# Editing a nanobody against a bacterial phosphohydrolase

The starting design was a nanobody (VHH) that met its target, a bacterial phosphohydrolase, with all three CDR loops. Residues are numbered sequentially along each chain, not by an antibody scheme.

Target sequence: MEGRTALQVDREHGQELGERFVDALGYATRAHAGQRRANDGQPYIAHLLRVAGLVIQDGGSEDEAIASLLHDAVEDQGGVERLNDIRERYGSAVAEIVDECTDSYGEPRPPWRARKERYLAELDDSSPGALRVSMADKLDNVSSLIRAYRIDGEEFWARSKKDPDDVRWYYGTLAARFAELRPGPLADELRRTVAELERLLAGEDQG

Starting nanobody: QVQLVESGGGLVQPGRSLRLSCAASGYDSNIYRMAWYRQAPGKQRELVASILSNGATRYADSVKGRFTISRDNGKNTVYLQMNSLKPEDTAVYYCNVGRILYWGQGTQVTVSS

Co-folded model of the target and the binder:
Amino acid sequence: MEGRTALQVDREHGQELGERFVDALGYATRAHAGQRRANDGQPYIAHLLRVAGLVIQDGGSEDEAIASLLHDAVEDQGGVERLNDIRERYGSAVAEIVDECTDSYGEPRPPWRARKERYLAELDDSSPGALRVSMADKLDNVSSLIRAYRIDGEEFWARSKKDPDDVRWYYGTLAARFAELRPGPLADELRRTVAELERLLAGEDQG
Amino acid sequence: QVQLVESGGGLVQPGRSLRLSCAASGYDSNIYRMAWYRQAPGKQRELVASILSNGATRYADSVKGRFTISRDNGKNTVYLQMNSLKPEDTAVYYCNVGRILYWGQGTQVTVSS
């Protein structure tokens, strides 16, 4: 038998996903009903399922898995009233992580760059659970961006209305900050994926 | 519902001290992060100090050495001891728990001769 990877870690933590998690799947599906991802037009729940899968794979608790399903519900689908509902249904631990993953509420919404700068500046105060959920979220975001860019090439930028320099700055900074704050397999995967993005944008992955 | 009640603000002369407190209720677990922000007229709200449940603290450069944040986890209460107050410290001070969700209504601190 060959030795096992870091995926053997945290087997002693309770990772039982029960009826609270089942309920949260339904909640997330309903909260994002009709919503589509900008990059590829897929139902929004697909992103949430991938993030939850990454959190579970990394050894996250049931609260963290639930929070991963709900992490965009406040920003996208109802603000403070939504967060209060999440707290009542799933508890303060879940609600705190969702709050930590939210970079704006309400109107007017600050410009994209300002929101990201504030988020990055406040990462030092993030809870361990929020760091896990946030890393999983950003890994899915950058992986999805790479997939869309491989399909569409340079037309991706025009369609998505994203500035490639802003994207390089943001994800490069994130990978470095997460490596400092919560080193481990998830942070390593984010770093590798961001390096892949950089190679693609530099033209090193075959033209 | 989560509620934050601040107290301790007021009018003081430069060089004096104030102690702010904020009690959080409606929380069913230990609060991970508690913080004080302030907003002077015409300025953006800024972080003054934060404290995590493990005791780790952060301070704005403008208050470092003069202000001390502390907390009582058993009461979910955060304190800000403000020493050597300056006119530049005049602002509404807001209690915050979490990141951007829960804010108190604010308490005025005025430092004037």
């Amino acid at each position: 038998m060959e030795g096992r990877t870091a995926l053997q870690v945290d087997r002693e933590h309770g990772q039982e996903l029960g009826e609270r998690f089942v309920d949260a799947l339904g909640y997330a599906t309903r909260a994002h009903a009709g919503q589509r991802r900008a990059n590829d037009g897929q139902p929004y729940i697909a992103h949430l399922l991938r993030v939850a899968g990454l959190v579970i794979q990394d050894g996250g608790s049931e609260d963290e898995a639930i929070a991963s399903l709900l992490h965009d519900a406040v920003e996208d689908q109802g603000g403070v009233e939504r967060l209060n509902d999440i707290r009542e249904r799933y508890g303060s631990a879940v609600a705190e992580i969702v709050d930590e993953c939210t970079d704006s509420y309400g109107e007017p919404r600050p410009p994209w760059r300002a929101r990201k700068e504030r988020y990055l500046a406040e990462l030092d105060d993030s809870s361990p659970g929020a760091l896990r959920v946030s890393m999983a979220d950003k890994l899915d975001n950058v992986s999805s961006l790479i997939r869309a860019y491989r399909i569409d090439g340079e037309e991706f930028w025009a369609r998505s209305k994203k500035d490639p320099d802003d994207v390089r700055w943001y994800y490069g900074t994130l990978a470095a900050r997460f490596a400092e704050l919560r080193p481990g397999p998830l942070a390593d995967e984010l770093r590798r994926t961001v390096a892949e993005l950089e190679r693609l944008l530099a033209g090193e992955d075959q033209g | 519902q989560v509620q934050l009640v601040e107290s301790g603000g007021g009018l003081v002369q430069p060089g004096r001290s104030l102690r702010l407190s904020c009690a959080a209720s409606g929380y069913d677990s230990n609060i991970y992060r508690m913080a004080w922000y302030r907003q002077a007229p015409g300025k953006q709200r800024e972080l003054v100090a934060s404290i995590l449940s493990n005791g780790a603290t952060r301070y704005a450069d403008s208050v470092k050495g003069r202000f001390t944040i502390s907390r009582d986890n058993g009461k979910n209460t955060v304190y800000l001891q403000m020493n050597s107050l300056k006119p530049e410290d005049t602002a509404v001070y807001y209690c915050n728990v979490g990141r951007i969700l829960y804010w108190g209504q604010g308490t005025q601190v005025t430092v004037s001769s």

In CDR3, Arg99, Ile100 and Leu101 made backbone hydrogen bonds to target Asp99, while Tyr102 hydrogen-bonded to target Asn84 and Arg87. Tyr27 and Asp28 of CDR1 lay by target Ser92. Tyr32, Arg33 and the CDR2 residues Ser50, Leu52 and Arg58 gathered around the target stretch from Asp124 to Pro128.

Every structure and binding outcome here was computed, not measured. Each variant was compared with the parent, the best design at that point, and edits were carried forward only where stated.

## 1. Tyr32 to Phe and Arg33 to His

Editing Tyr32 to Phe and Arg33 to His in CDR1 was predicted to be damaging. Tyr32 had rested against target Ser126, Ser127 and Pro128, and Arg33 had formed a salt bridge with target Asp125. The variant could not be placed reliably. Losing the charge may have mattered, but the two edits could not be separated.

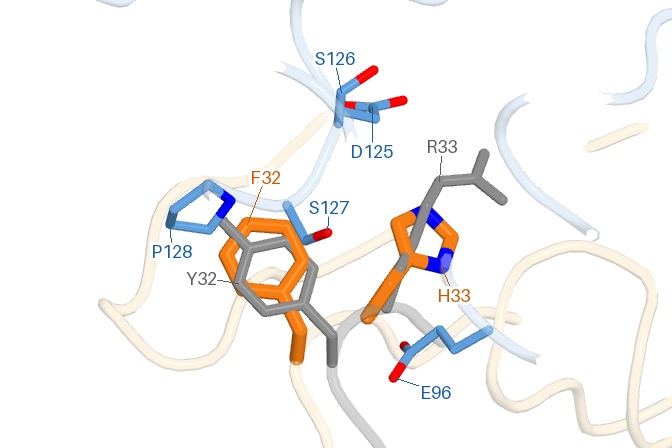
Tyr32 to Phe and Arg33 to His near target Asp125 to Pro128, with old side chains gray, new ones orange and target residues blue. These views use one predicted model apiece and draw its polar contacts as dashes; the description keeps to bonds found in a majority of the models.

## 2. Ile100 to Leu

Changing Ile100 to Leu in CDR3 was predicted to be tolerated, with no gain. Isoleucine had touched target Thr102, Ser104 and Tyr105 and bonded through its backbone to target Asp99. Leucine kept only the Tyr105 contact, which suggested some latitude in hydrophobic shape here.

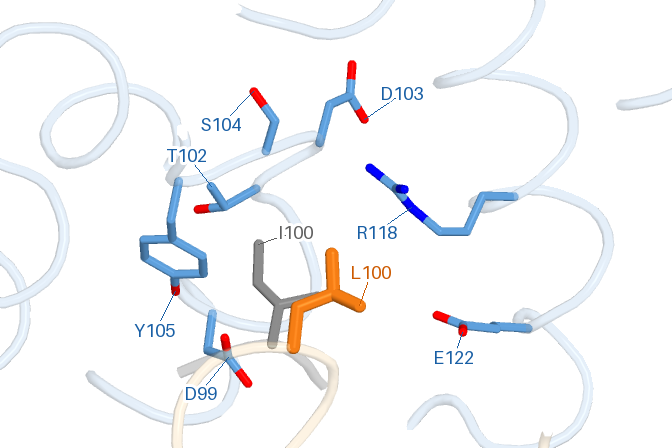
Ile100 to Leu beside target Asp99, Ser104 and Tyr105.

## 3. Ile100 to Phe

Ile100 to Phe was level with the parent by the score. Phenylalanine retained the backbone bond and the Tyr105 contact, trading target Thr102 and Ser104 for Arg118. The site apparently had room for a ring without rewarding it.

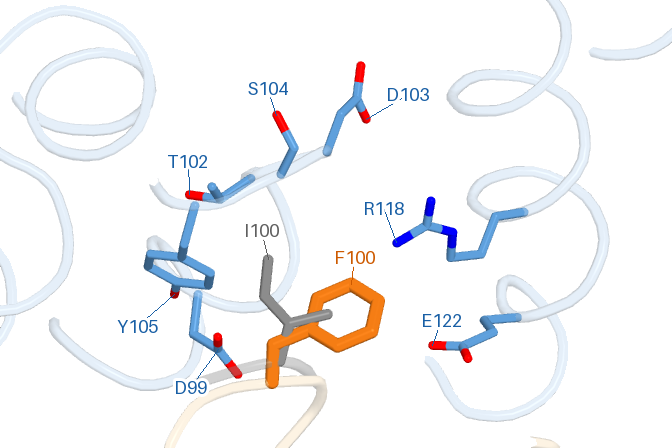
Ile100 to Phe beside target Asp99, Tyr105 and Arg118.

## 4. Asn30 to Phe

The CDR1 edit Asn30 to Phe was inferior by the score. Asparagine had only grazed target Glu96, and phenylalanine found no lasting partner. Binder Arg99 gained a hydrogen bond to the backbone of target Glu122, but binder Tyr27 left target Arg87. The ring probably added exposed hydrophobic surface for no return.

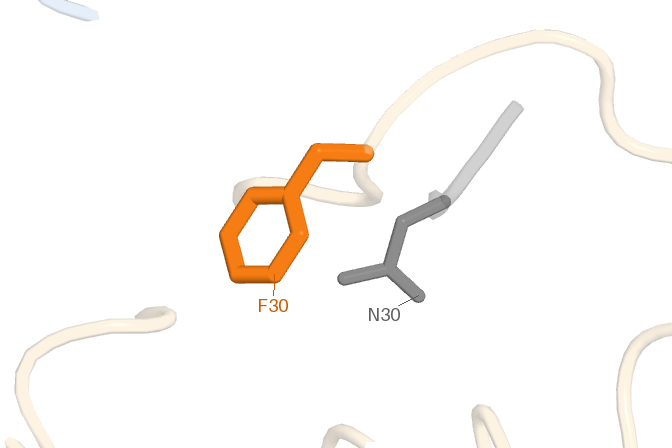
Asn30 to Phe, with no target residue close enough to be drawn.

## 5. Tyr27 to Asp

Replacing Tyr27 with Asp was predicted to be damaging. The tyrosine had lain against target Arg87 and Ser92, whereas aspartate scarcely reached Arg87. Binder Tyr102 also lost its hydrogen bond to target Asn84. A short acid seemed a poor substitute for a broad ring, even near an arginine.

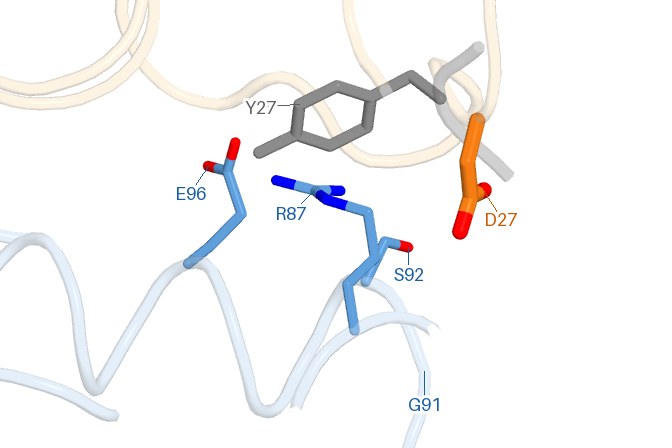
Tyr27 to Asp near target Arg87 and Ser92.

## 6. Asn30 to Trp

Asn30 to Trp proved inferior by the score. Tryptophan replaced the faint contact with target Glu96 with nothing steady. Binder Tyr27 left target Arg87, and binder Leu101 lost target Val80 and Tyr105. As with phenylalanine, the added bulk appeared to have nothing to rest against.

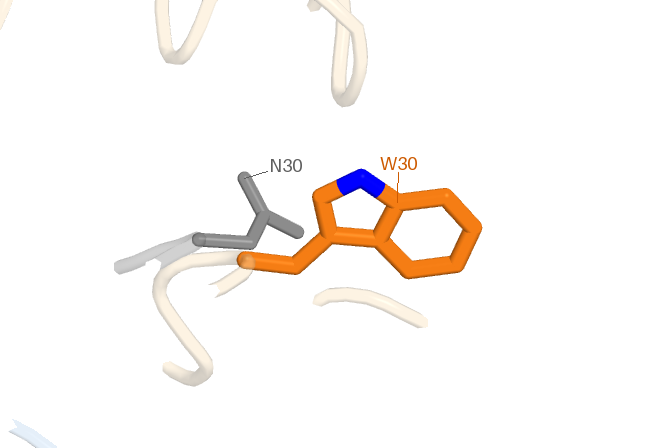
Asn30 to Trp, with no target residue within drawing range.

## 7. Arg99 to Tyr

For binder Arg99 to Tyr, the prediction was a damaging change. The arginine had sat among target Asp99, Glu100, Tyr119 and Glu122, forming a salt bridge with the last. With tyrosine, no dependable pose emerged, plausibly because this acidic patch favored a positive, flexible side chain.

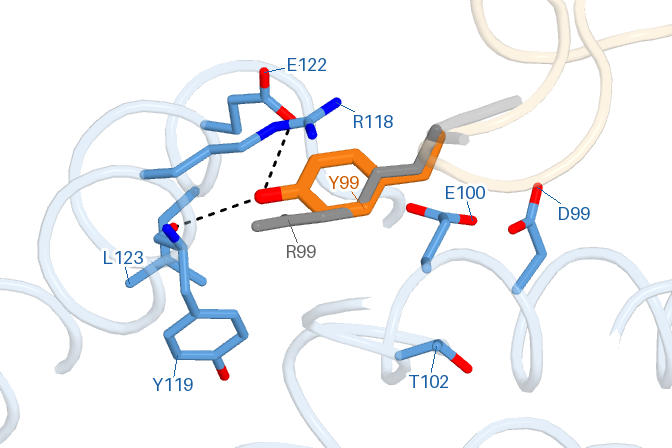
Binder Arg99 to Tyr among target Asp99, Glu100, Tyr119 and Glu122.

## 8. Ser29 to Ala

Ser29 to Ala, in CDR1, was far inferior by the score. Serine had merely brushed target Ser92 and Ala93, yet without it the nanobody's position became uncertain. These contacts did not explain so large an effect, though the hydroxyl may have helped shape the loop.

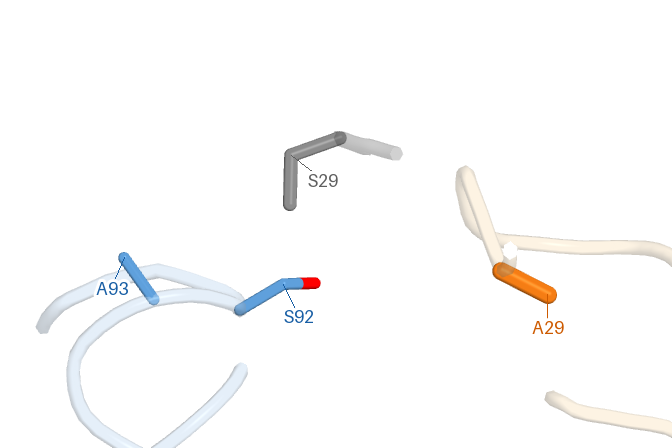
Ser29 to Ala near target Ser92 and Ala93, with the variant laid onto the earlier design's pose.

## 9. Ser50 to His

Editing Ser50 to His in CDR2 was predicted to be advantageous, and this variant became the parent. Serine's hydrogen bond to target Asp125 gave way to a packing contact, and the pose shifted. Binder Tyr32 gained a hydrogen bond to the backbone of target Ser126, binder Arg99 a salt bridge with target Asp99, and binder Ile100 a contact with target Leu83. Binder Arg33 lost its salt bridge to Asp125. The benefit probably came from this broader reseating.

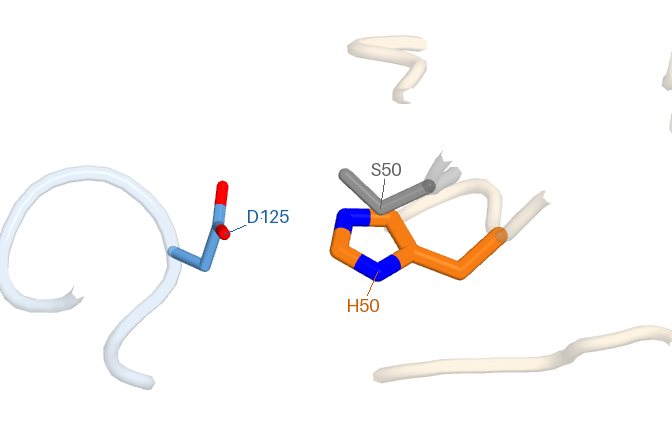
Ser50 to His beside target Asp125.

## 10. Ser29 to Ala and Leu101 to Phe

Combining Ser29 to Ala with Leu101 to Phe was predicted to be severely damaging. In the parent, Leu101 nestled among target Leu83, Arg87, Ala95 and Glu96, while Ser29 remained peripheral. The variant had no trustworthy pose. A ring might have crowded the site, but Ala29 alone had already unsettled the earlier parent.

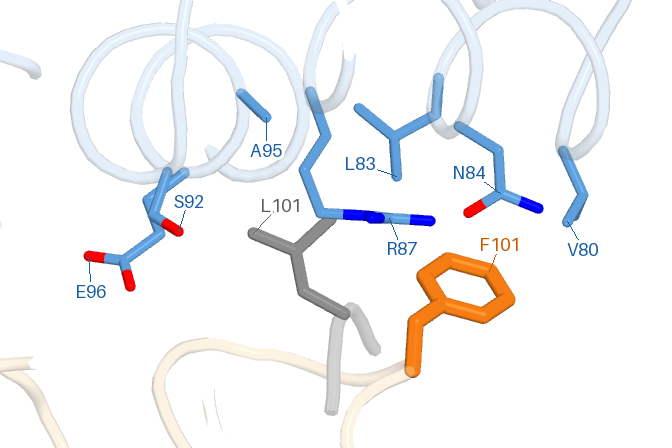
Leu101 to Phe near target Leu83, Arg87, Ala95 and Glu96, with the variant laid onto the earlier design's pose.

## 11. Tyr32 to Arg and Ile100 to Leu

Tyr32 to Arg with Ile100 to Leu was far inferior by the score. Arginine kept the hydrogen bond to the backbone of target Ser126 and added one to that of Asp125, but lost Pro128. Leucine gave up target Leu83, kept Tyr105 and gained a backbone bond to target Asp99. Binder Asp28 lost its bond to the backbone of target Ser92. These mixed changes did not clearly account for the drop.

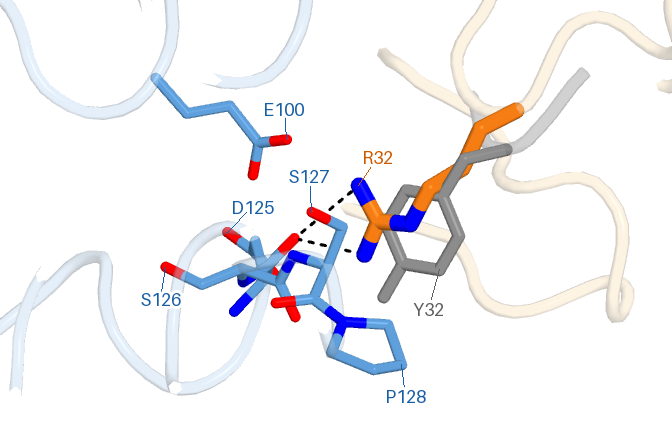
Tyr32 to Arg near target Asp125, Ser126, Ser127 and Pro128.

## 12. Tyr32 to Arg and Arg99 to Lys

Tyr32 to Arg with Arg99 to Lys was superior by the score, and both edits joined His50 in the new parent. The pose shifted again, with Arg32 lying along target Asp125, Ser126 and Ser127. Lys99 lacked arginine's salt bridge to target Asp99 but hydrogen-bonded to the backbone of target Glu100 and Thr102 and touched Tyr105. Its compact ammonium group may have suited those carbonyls.

Elsewhere, binder Arg33 reached target Tyr105, Leu52 met Glu122, and Ser53 bonded to Asp125. Binder Asp28 released target Ser92, and His50 left Asp125. Neither edit was tested alone, so the credit belonged to the pair.

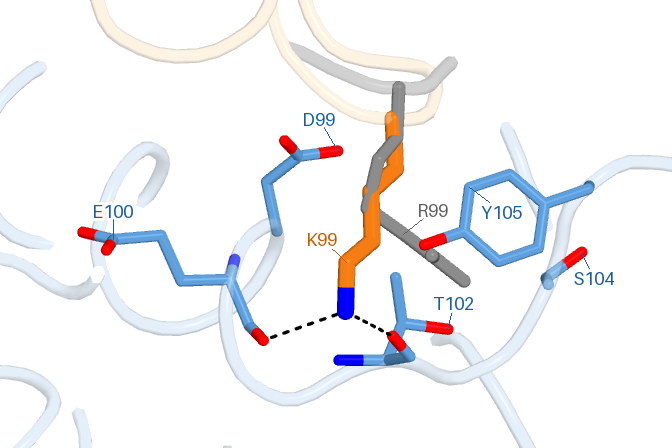
Binder Arg99 to Lys near target Glu100, Thr102 and Tyr105, with the old binder laid onto the new pose.

## 13. Arg32 to Ser and Lys99 to Asn

Arg32 to Ser together with Lys99 to Asn was predicted to be highly damaging. The nanobody could no longer be positioned with confidence. Both replacements were short and neutral, and probably lacked the reach and charge to engage the acidic surroundings of target Asp125 and Glu100.

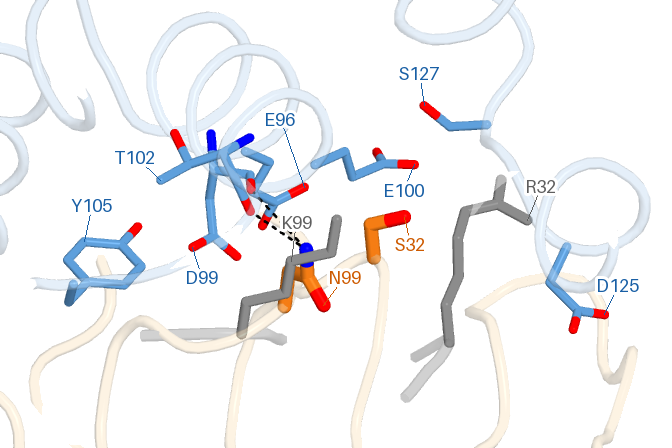
Arg32 to Ser and Lys99 to Asn near target Asp99, Glu100, Thr102 and Asp125.

## 14. Arg32 to Leu

On its own, Arg32 to Leu was far inferior by the score. Arginine had followed target Asp125 to Ser127, but leucine yielded no convincing pose. This polar loop likely needed a partner able to hydrogen-bond, as both arginine and tyrosine could.

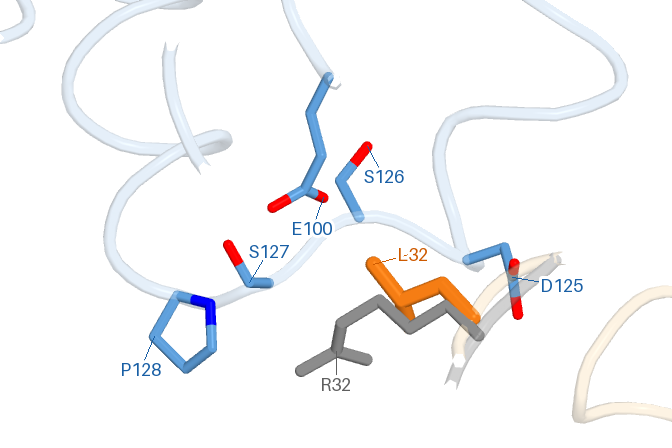
Arg32 to Leu near target Asp125 to Pro128, with the variant laid onto the earlier design's pose.

## 15. Tyr102 to Phe

The CDR3 edit Tyr102 to Phe was predicted to be strongly damaging. Both rings rested against target Arg87, so the local contacts offered no explanation. Farther away, binder Arg32 lost target Asp125, Arg33 lost Tyr105, and Leu52 lost Glu122, hinting that the hydroxyl influenced the overall seating.

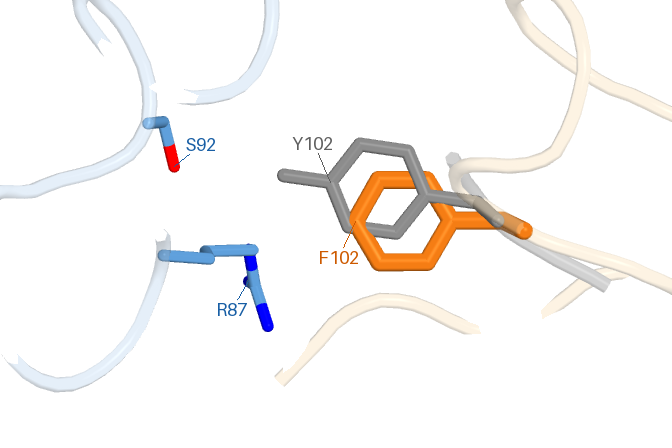
Tyr102 to Phe beside target Arg87 and Ser92.

## 16. Arg32 to Tyr and Arg58 to Asn

Returning Arg32 to Tyr while editing Arg58 to Asn was far inferior by the score. Asn58 removed a like-charge approach to target Arg118 but made no stable contact. Tyr32 recovered its earlier contacts with target Ser126 to Pro128, and the pose shifted. Binder Asp28 and His50 regained target Ser92 and Asp125, while the contacts that Arg33, Leu52 and Ser53 had gained in variant 12 disappeared. Lys99 alone thus seemed insufficient to hold the newer pose, although Asn58 may have contributed.

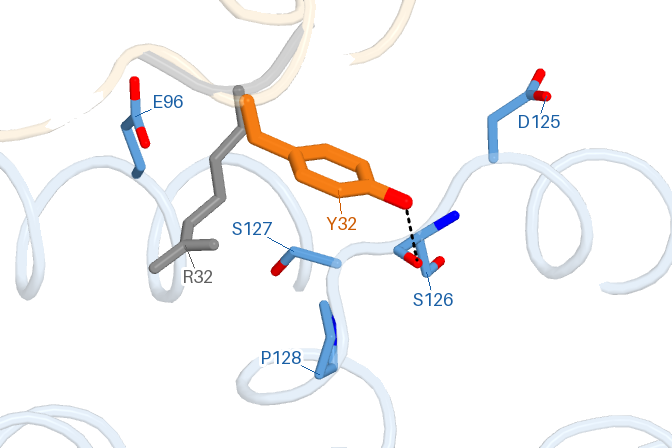
Arg32 to Tyr near target Asp125 to Pro128, with the old binder laid onto the new pose.

## The final design and what the target favors

The best design was variant 12, carrying Tyr32 to Arg, Ser50 to His and Arg99 to Lys. It was far superior to the start by the score, and its interface was predicted with confidence.

Final nanobody: QVQLVESGGGLVQPGRSLRLSCAASGYDSNIRRMAWYRQAPGKQRELVAHILSNGATRYADSVKGRFTISRDNGKNTVYLQMNSLKPEDTAVYYCNVGKILYWGQGTQVTVSS

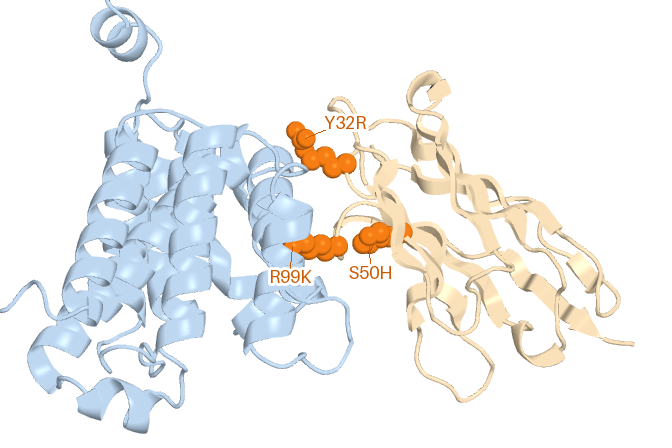
The final complex, with the target pale blue, the binder pale orange and side chains differing from the start as orange spheres.

The predictions favored a CDR3 anchored to target Asp99 by backbone hydrogen bonds from binder positions 99 to 101. Around that anchor, they favored a long, positive side chain at 99, hydrophobic residues at 100 and 101 against target Val80, Leu83 and Ala95, and tyrosine at 102 against target Arg87. Along target Asp125 to Ser127, the preferred combination was Arg32, paired with Lys99, supported by Leu52 and Ser53. His50 helped when introduced, although it ended without a target contact.

The predictions disfavored aromatic rings at binder positions 30 and 99, leucine at 32, aspartate at 27, and removal of the hydroxyl from Ser29 or Tyr102. Above all, they favored judging side chains in combination, since both advances came with a shift in the whole pose.